Biochemist: The residue that stands out at this site is the target's Arg115, a positive side chain on a strand, facing four acids of the starting binder: Glu30, Glu33, Asp37 and Glu39. The target is a DUF5615 domain-containing protein from Streptosporangiales, and the binder is an 87-residue minibinder.
Target sequence: MNFLVDENLSPRVAELLTKAGHDAVHVRDLQATRAPDTTIMELAVADSRTIISADTDFGALLAHARATEPSVILVRELMELRPPDLVNVILANLEVLEQHLQTGAIAAFTTGGIRVRALPLR
Starting binder: SIEELRKFLKKLLEDLEKNIDKYVEEYRKEQEEAKEDGEIFLFFKDGEPYSLQVLVSAFEDELSEEDKELVEKVREAYREIYRRAKQ

Backbone model:
Amino acid sequence: MNFLVDENLSPRVAELLTKAGHDAVHVRDLQATRAPDTTIMELAVADSRTIISADTDFGALLAHARATEPSVILVRELMELRPPDLVNVILANLEVLEQHLQTGAIAAFTTGGIRVRALPLR
Amino acid sequence: SIEELRKFLKKLLEDLEKNIDKYVEEYRKEQEEAKEDGEIFLFFKDGEPYSLQVLVSAFEDELSEEDKELVEKVREAYREIYRRAKQ
Repeated sequence: MNFLVDENLSPRVAELLTKAGHDAVHVRDLQATRAPDTTIMELAVADSRTIISADTDFGALLAHARATEPSVILVRELMELRPPDLVNVILANLEVLEQHLQTGAIAAFTTGGIRVRALPLR
Repeated sequence: SIEELRKFLKKLLEDLEKNIDKYVEEYRKEQEEAKEDGEIFLFFKDGEPYSLQVLVSAFEDELSEEDKELVEKVREAYREIYRRAKQ
């Protein structure tokens, strides 16, 4: 899958996803480390990338725009994990998430599971 | 430490087994709350929290065969909770 890893996550997350056979870039690689969230969303759409972020504000932006893309993986509740552990949790669940993310979704990881909401919101 | 992990796993197993109906209800409630918000709730593999996988993995090289059996018993308890919650 194609991923865009947000600034609030280590660049190692993108590196580890790439080593696992995915196409992942960090916002630093796009020279966008201080870009507003709306610009990050535009970059993700342009390259057909799913955003991985700890920033829950992407949900509000997607709802306001009534957008069907980009898909977003929210990991706010996983922030205590080191990058290898975070990536392993994501990879272990991509098979079940992939169809949702391809059609447009927000997938929020929690301690006990994943809350998935189809785009467009509302 | 490995000894803190063993103590935690034993306490967790006792709690899961003694309070299984409570956990089943909590898992059902999680699904219902997600549905009320227009969401689908997907459980992790076998219904266990991700923290169990990470914690066990962190001590993988220190686990005895008895420790591995204890981990499996905890996982079996989560599978049963998950199975009942899906009914």
What else holds the complex together?

Structural biologist: The binder's strand pairs backbone to backbone with the target, Ile40 with Val116 and Leu42 with Ile114. Beyond it, Phe44 lies against target Asn93, Phe109 and Gly112 to Ile114, while Tyr50 on helix 2 reaches Glu77, Leu78, Leu81, Val89 and Thr111. Every structure here, and the direction of every binding change, is a computational prediction that no measurement has confirmed.

Biochemist: The first candidate is Glu39Ala/Asp46His/Ala58Arg. Glu39, in the loop before the strand, bridges to target Arg115 and covers Val116 and Arg117; Asp46 and Ala58 have no steady contact. Should I expect this to leave binding intact, or change it?

Structural biologist: Change it, for the better, according to the predictions. Ala39 keeps only Arg117, His46 still contacts nothing steadily, and Arg58 gains a salt bridge with target Asp85. That pairing of opposite charges may help, though the three substitutions share the credit. All three carry forward into the running best.

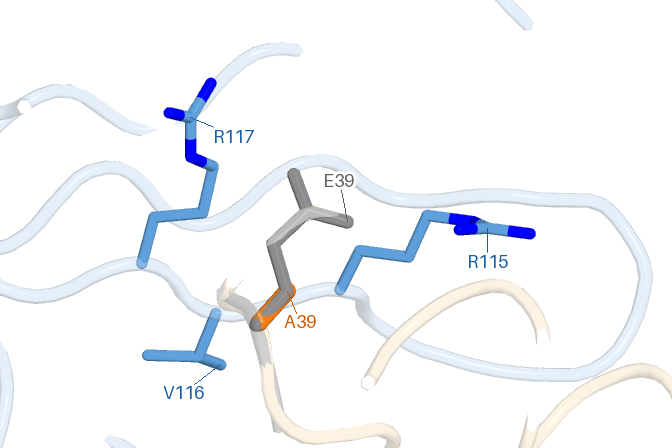
Glu39Ala beside target Arg115, Val116 and Arg117, with the old side chain in gray, the new one in orange and the target's residues in blue. Here and below, any dashes link polar atoms that lie close in one sampled model; the text follows the consensus of the predictions, so the two can differ.

Biochemist: Now Glu33Gly/Ala34Leu, both on helix 1. Glu33 has a salt bridge with target Arg115, and Ala34 rests on the same residue. Weaker or stronger?

Structural biologist: Weaker, by a large predicted margin; the running best stays. The model gives no reliable placement for either new residue, so their contacts can't be read. One likely factor is that glycine has no charge to offer Arg115, but Ala34Leu may matter too.

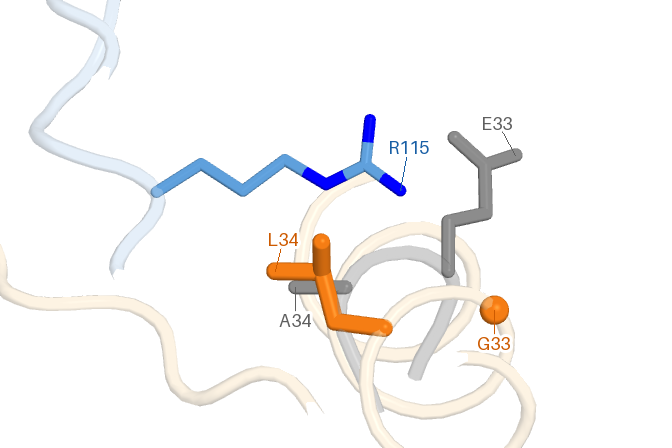
Glu33Gly and Ala34Leu near target Arg115.

Biochemist: Take Phe44Ser/Glu48Arg/Tyr50Phe. Phe44 has the contacts you described, and Glu48 only grazes target Gly112. Tyr50's side chain hydrogen-bonds to the backbone of Glu77 and to Glu80, its ring covers Leu78, Leu81, Val89, Thr110 and Thr111, and its backbone pairs with Thr111. If the binder carried all three, would binding get stronger?

Structural biologist: No, it is predicted to weaken severely, so none is kept. The new interface is not modelled with any certainty. Serine is far smaller than phenylalanine, and Phe50 lacks the hydroxyl for Tyr50's side-chain hydrogen bonds; either loss could contribute.

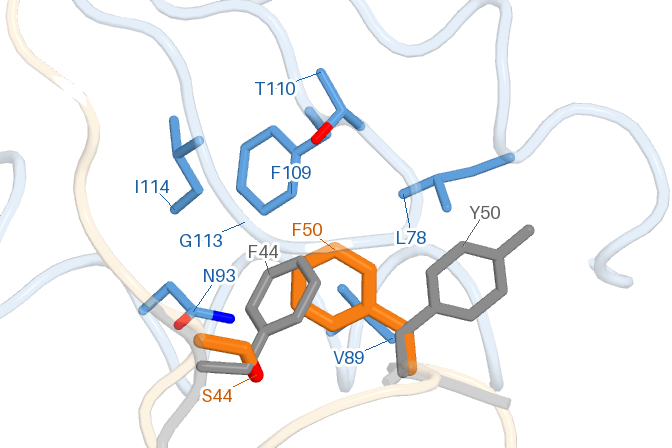
Phe44Ser and Tyr50Phe among target Leu78, Val89, Asn93, Phe109, Thr110, Gly113 and Ile114.

Biochemist: Rate Phe41Ala/Val54Ile. Phe41, on the strand, covers target Gly112, Gly113 and Arg115; Val54, on helix 2, sits against Leu81 and Asp85.

Structural biologist: Harmful, most likely, and the predicted drop is large. The running best is unchanged. Ile54 keeps its neighbors and adds Val89, and Tyr50 picks up Phe109 and the backbones of Thr110 and Gly113. But Ala41 has only marginal contact with Ile114 and Arg115, the Glu33 and Asp37 salt bridges to Arg115 disappear, and Ile40 no longer covers Val116. Alanine is probably too small to replace the phenylalanine ring.

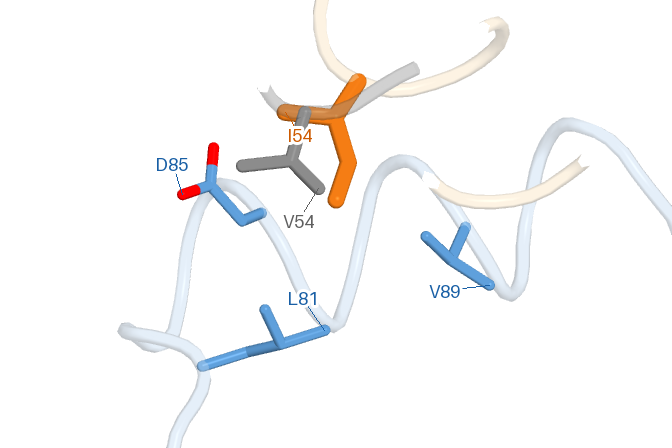
Val54Ile beside target Leu81, Asp85 and Val89.

Biochemist: In which direction does Ala34Ser/Leu42Phe/Tyr50Ile push binding? Ala34 rests on target Arg115, Leu42 covers Val116 while pairing with Ile114, and Tyr50 has its full set of contacts.

Structural biologist: Downward, and far, in the predictions; the candidate is dropped. Ser34 hydrogen-bonds to Arg115, and Phe42 keeps its pairing while reaching Val96, His100 and Val116. Ile50, however, retains only Val89 and Thr111. Also gone are Glu33's salt bridge, Asp37's backbone hydrogen bond to Arg117 and Ile40's packing against Val116. Isoleucine's lack of a hydroxyl is a plausible part of the cause.

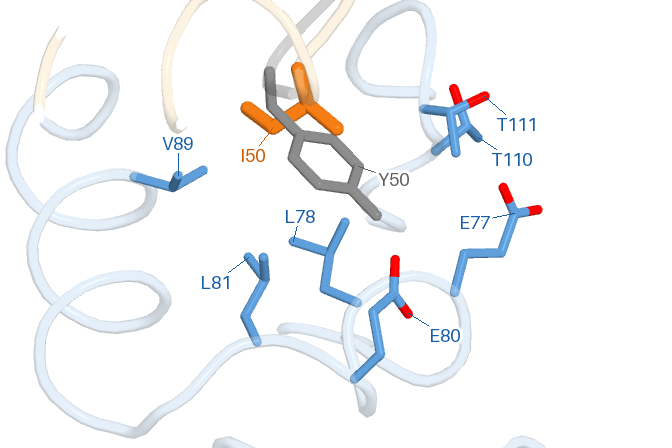
Tyr50Ile facing target Glu77, Leu78, Glu80, Leu81, Val89, Thr110 and Thr111.

Biochemist: Next, Leu42Tyr/Phe44Thr/Tyr50Leu, at three positions whose contacts we've covered. Should I expect binding to stay intact, or change?

Structural biologist: Change, much for the worse as predicted, leaving the running best in place. Tyr42 keeps its pairing, covers Val96, His100 and Val116, and hydrogen-bonds to His100. Leu50 still meets Val89, Phe109, Thr111 and Gly113, and the binder's Gln53 gains a hydrogen bond to Asn93. Against that, Thr44 has only a trace of contact with Asn93, and Ile40 loses Val116. Two aromatic rings are missing at 44 and 50, which may outweigh the gains.

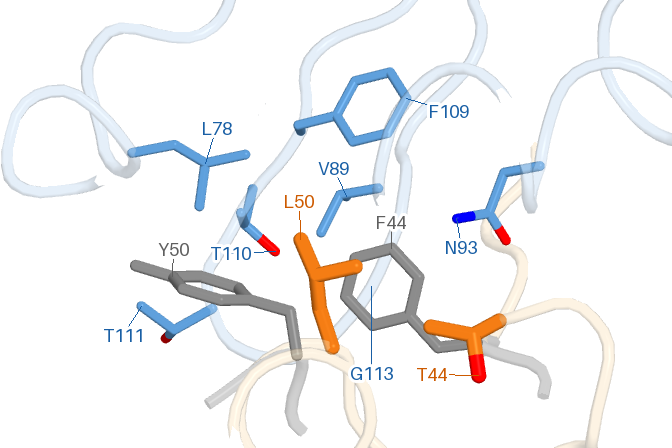
Phe44Thr and Tyr50Leu near target Leu78, Val89, Asn93, Phe109, Thr110, Thr111 and Gly113.

Biochemist: Consider Phe44Tyr/Arg58Glu. Phe44 covers target Asn93, Phe109 and Gly112 to Ile114, and Arg58 has its salt bridge with Asp85. Weaker or stronger?

Structural biologist: Stronger, the predictions say. Tyr44 keeps every packing contact, and its side chain adds hydrogen bonds to the backbones of Thr110 and Gly113, a likely benefit of the new hydroxyl. Glu58 sits close to Asp85, a like charge, so that contact doesn't explain the gain. The two were changed together, and both carry forward.

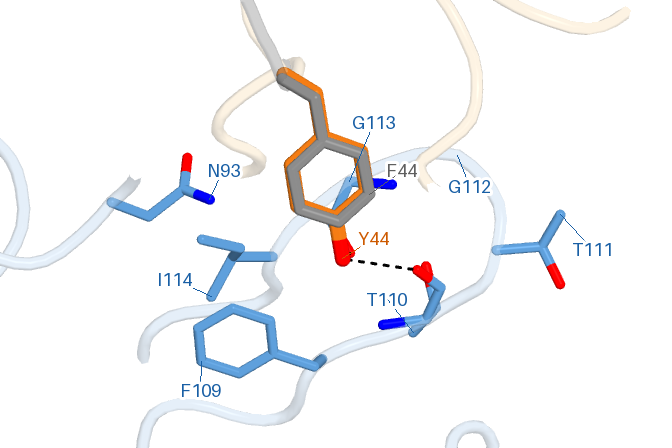
Phe44Tyr against target Asn93, Phe109, Thr110, Thr111, Gly112, Gly113 and Ile114.

Biochemist: On that new running best, try Ala34Glu/Leu42Phe/Tyr44Thr. Ala34 now only brushes target Arg115, Leu42 pairs with Ile114 and covers Val116, and Tyr44 has the contacts just described. Would binding get stronger?

Structural biologist: No, a large loss is predicted instead, and nothing is kept. The three new side chains have no dependable position in the model. Threonine lacks the aromatic ring that fills the space at 44, which may be part of the problem, but the other two changes can't be cleared.

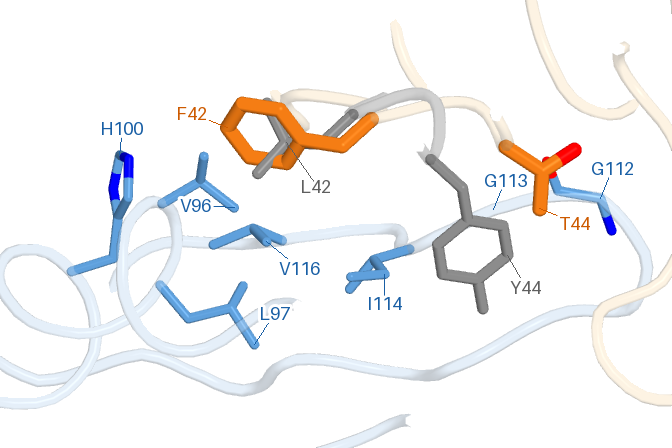
Leu42Phe and Tyr44Thr near target Val96, Leu97, His100, Gly112, Gly113, Ile114 and Val116.

Biochemist: Rate Ile40Val/Tyr50Asp/Glu58Phe. Ile40 pairs with target Val116 and covers it, Tyr50 still spans Glu77 to Thr111 but without the bond to Glu80, and Glu58 is near Asp85.

Structural biologist: Harmful, most likely, with a large predicted drop; the running best holds. Val40 keeps the pairing but not the packing, Asp50 has just a faint contact with Leu81, and Phe58 finds no steady partner. Tyr44 trades Asn93 for Val89, while Lys45's backbone bonds to Asn93. A small, charged aspartate seems a poor substitute for a ring that sat on Leu78, Leu81 and Val89.

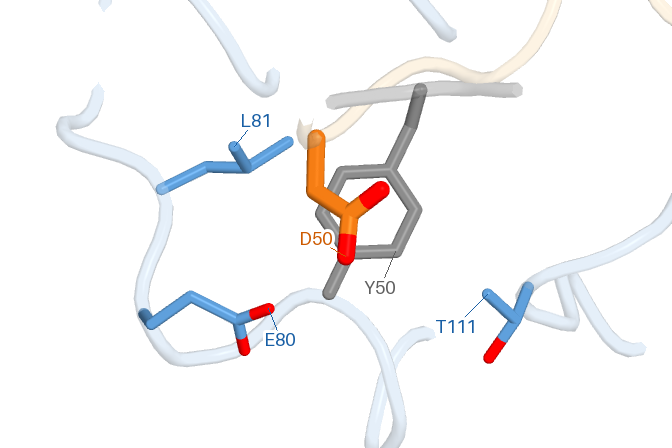
Tyr50Asp near target Glu80, Leu81 and Thr111, with the old binder laid onto the new pose.

Biochemist: And Phe41Val/Tyr44Glu/Tyr50Asn, which alters three aromatic residues, all in contact with the target? Which way does that push binding?

Structural biologist: Downward, by a wide predicted margin, so it goes no further. The model can't place the replacements reliably. Losing three rings at once is a reasonable explanation, though it doesn't show which one matters most.

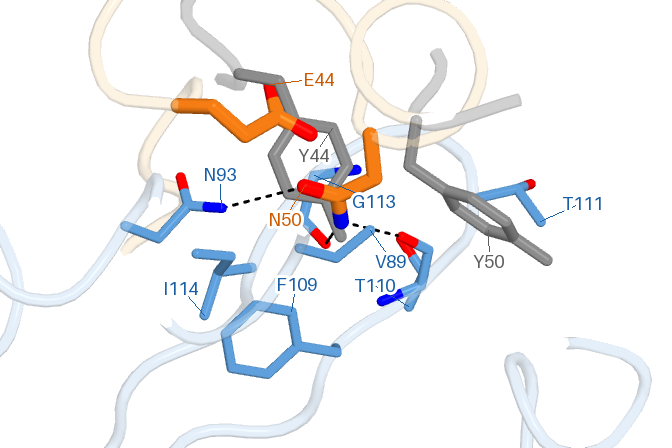
Tyr44Glu and Tyr50Asn among target Val89, Asn93, Phe109, Thr110, Thr111, Gly113 and Ile114.

Biochemist: Leu42Met/Tyr44Phe/Pro49Ala looks gentler. Leu42 and Tyr44 have their usual contacts, and Pro49, in the loop before helix 2, rests on target Thr111. Should I expect binding to stay intact, or change?

Structural biologist: Change, for the worse, and the predicted loss is large. The running best stands. No trustworthy contacts emerge for the new residues. Phe44 gives up the hydroxyl, but it also belonged to the earlier running best, so that loss alone seems an incomplete explanation.

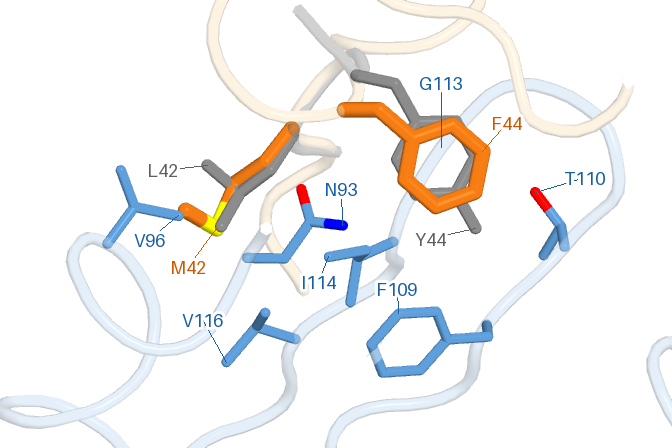
Leu42Met and Tyr44Phe near target Asn93, Val96, Phe109, Thr110, Gly113, Ile114 and Val116.

Biochemist: Weaker or stronger with Ile40Glu/Lys45Ala? Ile40 pairs with target Val116 and covers its side chain; Lys45 has no steady contact.

Structural biologist: Weaker, and much so by prediction; neither is adopted. Glu40 keeps the backbone pairing but loses the packing, and Ala45's backbone bonds to Asn93. Phe41 comes off Arg115, and Tyr50 loses its pairing with Thr111. A charged glutamate is probably ill suited to a spot beside a greasy valine.

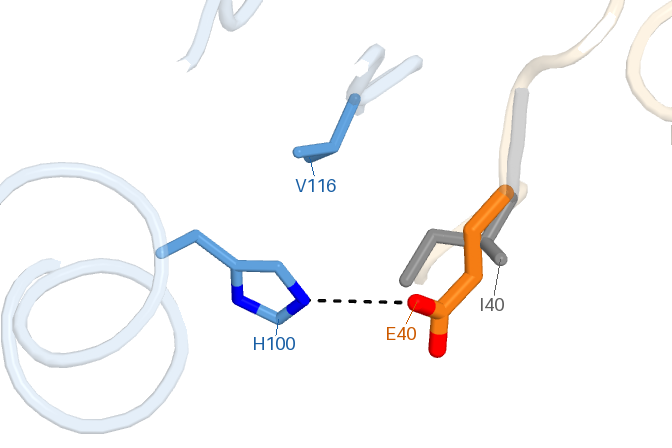
Ile40Glu near target His100 and Val116.

Biochemist: If the binder carried Ala39Leu/Phe41Ile/Glu58Phe, would binding get stronger? Ala39 touches target Arg117, Phe41 covers Gly112, Gly113 and Arg115, and Glu58 is close to Asp85.

Structural biologist: No, it is expected to weaken greatly, and the running best remains. The modelled interface is too uncertain to interpret. Isoleucine is greasy but not aromatic, so it may not replace Phe41's ring; the changes at 39 and 58 remain possible contributors.

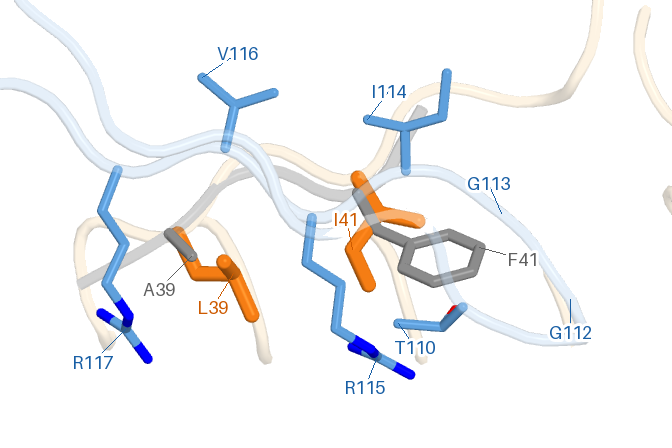
Ala39Leu and Phe41Ile near target Thr110, Gly112, Gly113, Ile114, Arg115, Val116 and Arg117.

Biochemist: Rate Ile40Glu/Phe41Leu, neighbors on the strand, with Ile40 on target Val116 and Phe41 on Gly112, Gly113 and Arg115.

Structural biologist: Harmful, most likely: a clear predicted loss, though not one of the large ones. Neither is kept. Glu40 retains only its pairing, and Leu41 only Gly113. Lys45's backbone gains Asn93, while Asp37's backbone bond to Arg117 and Tyr50's pairing with Thr111 are lost. Less greasy and aromatic cover along the strand is the likely reason.

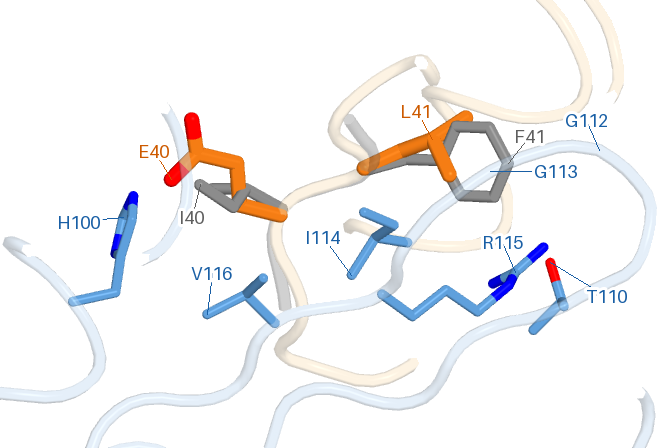
Ile40Glu and Phe41Leu near target His100, Thr110, Gly112, Gly113, Ile114, Arg115 and Val116.

Biochemist: In which direction does Phe41Leu/Leu42Glu/Tyr50Pro push binding, given the same old contacts at all three positions?

Structural biologist: Downward, a long way, in the predictions, and the candidate is set aside. Leu41 holds Gly113 and Arg115. Glu42 keeps its pairing, meets Val96 and hydrogen-bonds to His100. Gln53 gains Val89 and the backbone of Asn88, and Lys45's backbone gains Asn93. Pro50, though, keeps only Leu78 and Val89, while Ile40 leaves Val116 and Tyr44 leaves Gly112. Proline has neither tyrosine's ring nor its hydroxyl, a likely part of the loss.

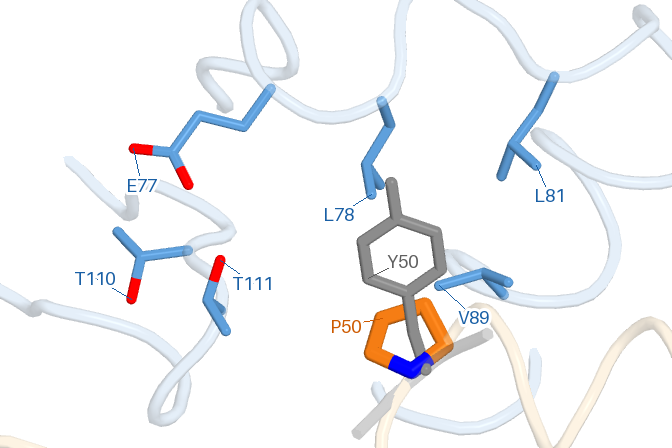
Tyr50Pro, from the candidate with Phe41Leu and Leu42Glu, near target Glu77, Leu78, Leu81, Val89, Thr110 and Thr111.

Biochemist: What about Ala39Asn/Phe41Ala/Tyr50Arg? Ala39 is on target Arg117, and the two aromatics are as before. Would binding stay intact, or change?

Structural biologist: Change, sharply for the worse as predicted; the running best is untouched. The new side chains aren't placed with any assurance. Two aromatic rings are gone, which may be the main cost, but the set can't be separated.

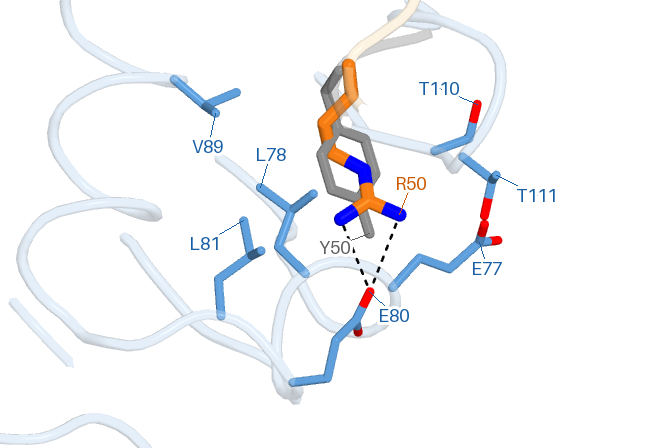
Tyr50Arg near target Glu77, Leu78, Glu80, Leu81, Val89, Thr110 and Thr111.

Biochemist: Leu42Val/Tyr50Pro: weaker or stronger? Leu42 pairs with target Ile114 and covers Val116, and Tyr50 has its full set.

Structural biologist: Weaker, with a large predicted loss, so neither is taken up. Val42 keeps its pairing but packs against Val96 instead of Val116. Pro50 again holds only Leu78 and Val89. Gln53 gains Val89, Lys45's backbone gains Asn93, and Glu58 moves out of Asp85's reach. The missing tyrosine hydroxyl is a plausible factor, with Leu42Val possibly adding to it.

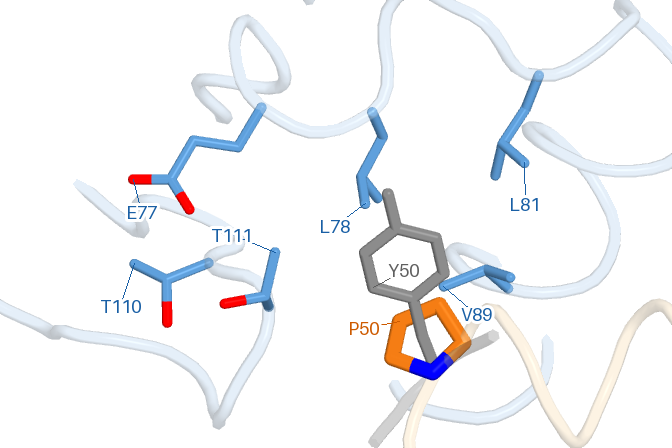
Tyr50Pro, from the candidate with Leu42Val, near target Glu77, Leu78, Leu81, Val89, Thr110 and Thr111.

Biochemist: If the binder carried Tyr27Gln/Ile40Glu, would binding get stronger? Tyr27, on helix 1, has no steady contact; Ile40 pairs with target Val116 and covers it.

Structural biologist: No, it is predicted to weaken greatly, and the running best stays as it is. Gln27 is as idle as Tyr27 was. Glu40 keeps its pairing but not its packing, despite new contacts from Lys45's backbone to Asn93 and from Gln53 to Val89 and the backbone of Asn88. Charge beside Val116 is the likelier culprit, though Tyr27Gln isn't excluded.

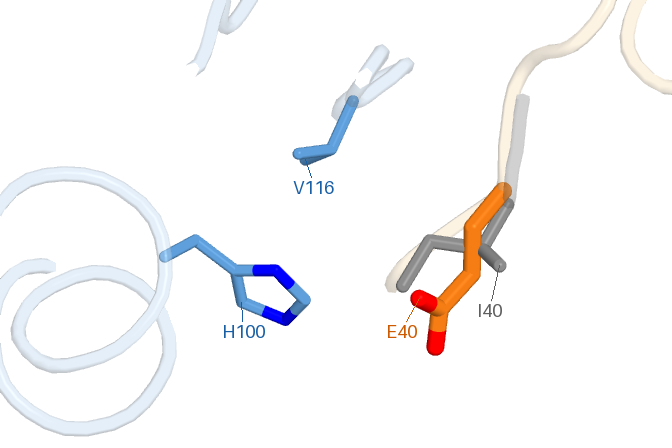
Ile40Glu, from the candidate with Tyr27Gln, near target His100 and Val116.

Biochemist: So which design comes out on top?

Structural biologist: The one carrying Glu39Ala, Phe44Tyr, Asp46His and Ala58Glu relative to the start. Its binding is predicted to be far stronger than the starting binder's.
Final binder: SIEELRKFLKKLLEDLEKNIDKYVEEYRKEQEEAKEDGAIFLFYKHGEPYSLQVLVSEFEDELSEEDKELVEKVREAYREIYRRAKQ

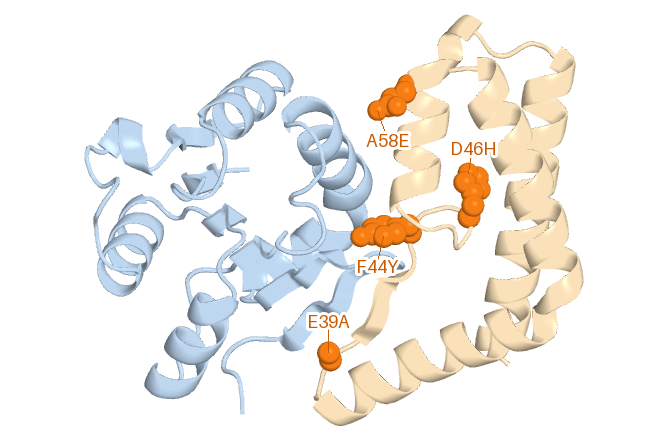
The whole final complex, with the target in pale blue, the binder in pale orange and the side chains that differ from the start as orange spheres.

Biochemist: What, then, does this target want from a binder?

Structural biologist: The predictions favor a large aromatic at 50, ideally tyrosine, whose ring covers target Leu78, Leu81 and Val89 while its hydroxyl reaches the backbone of Glu77. Phe, Ile, Leu, Asp, Asn, Pro and Arg all appear there in losing candidates, always with other changes. At 44 they favor an aromatic too. Tyrosine adds hydrogen bonds to Thr110 and Gly113, whereas Ser, Thr and Glu appear only in losing sets.

On the strand, keep Phe41 over Gly112, Gly113 and Arg115, and greasy residues at 40 and 42. Glutamate at 40 loses in all three of its pairings, even with the backbone bonds to Val116 intact. At 42, even replacements that gain contacts with Val96 or His100 sit in losing candidates, so leucine is the safer choice.

Keep an acid near Arg115: Asp37 holds that salt bridge in the final model. Glu39 could be given up within a winning set, so not every acid there seems necessary. Position 58 is less clear. Arg and then Glu each arrive in a winning set, the second despite Asp85's like charge, while Phe appears only in losing ones.

Above all, avoid trading the aromatics at 41, 44 and 50 for small or charged residues. Since every candidate combined substitutions, these are preferences to test one at a time, not isolated effects.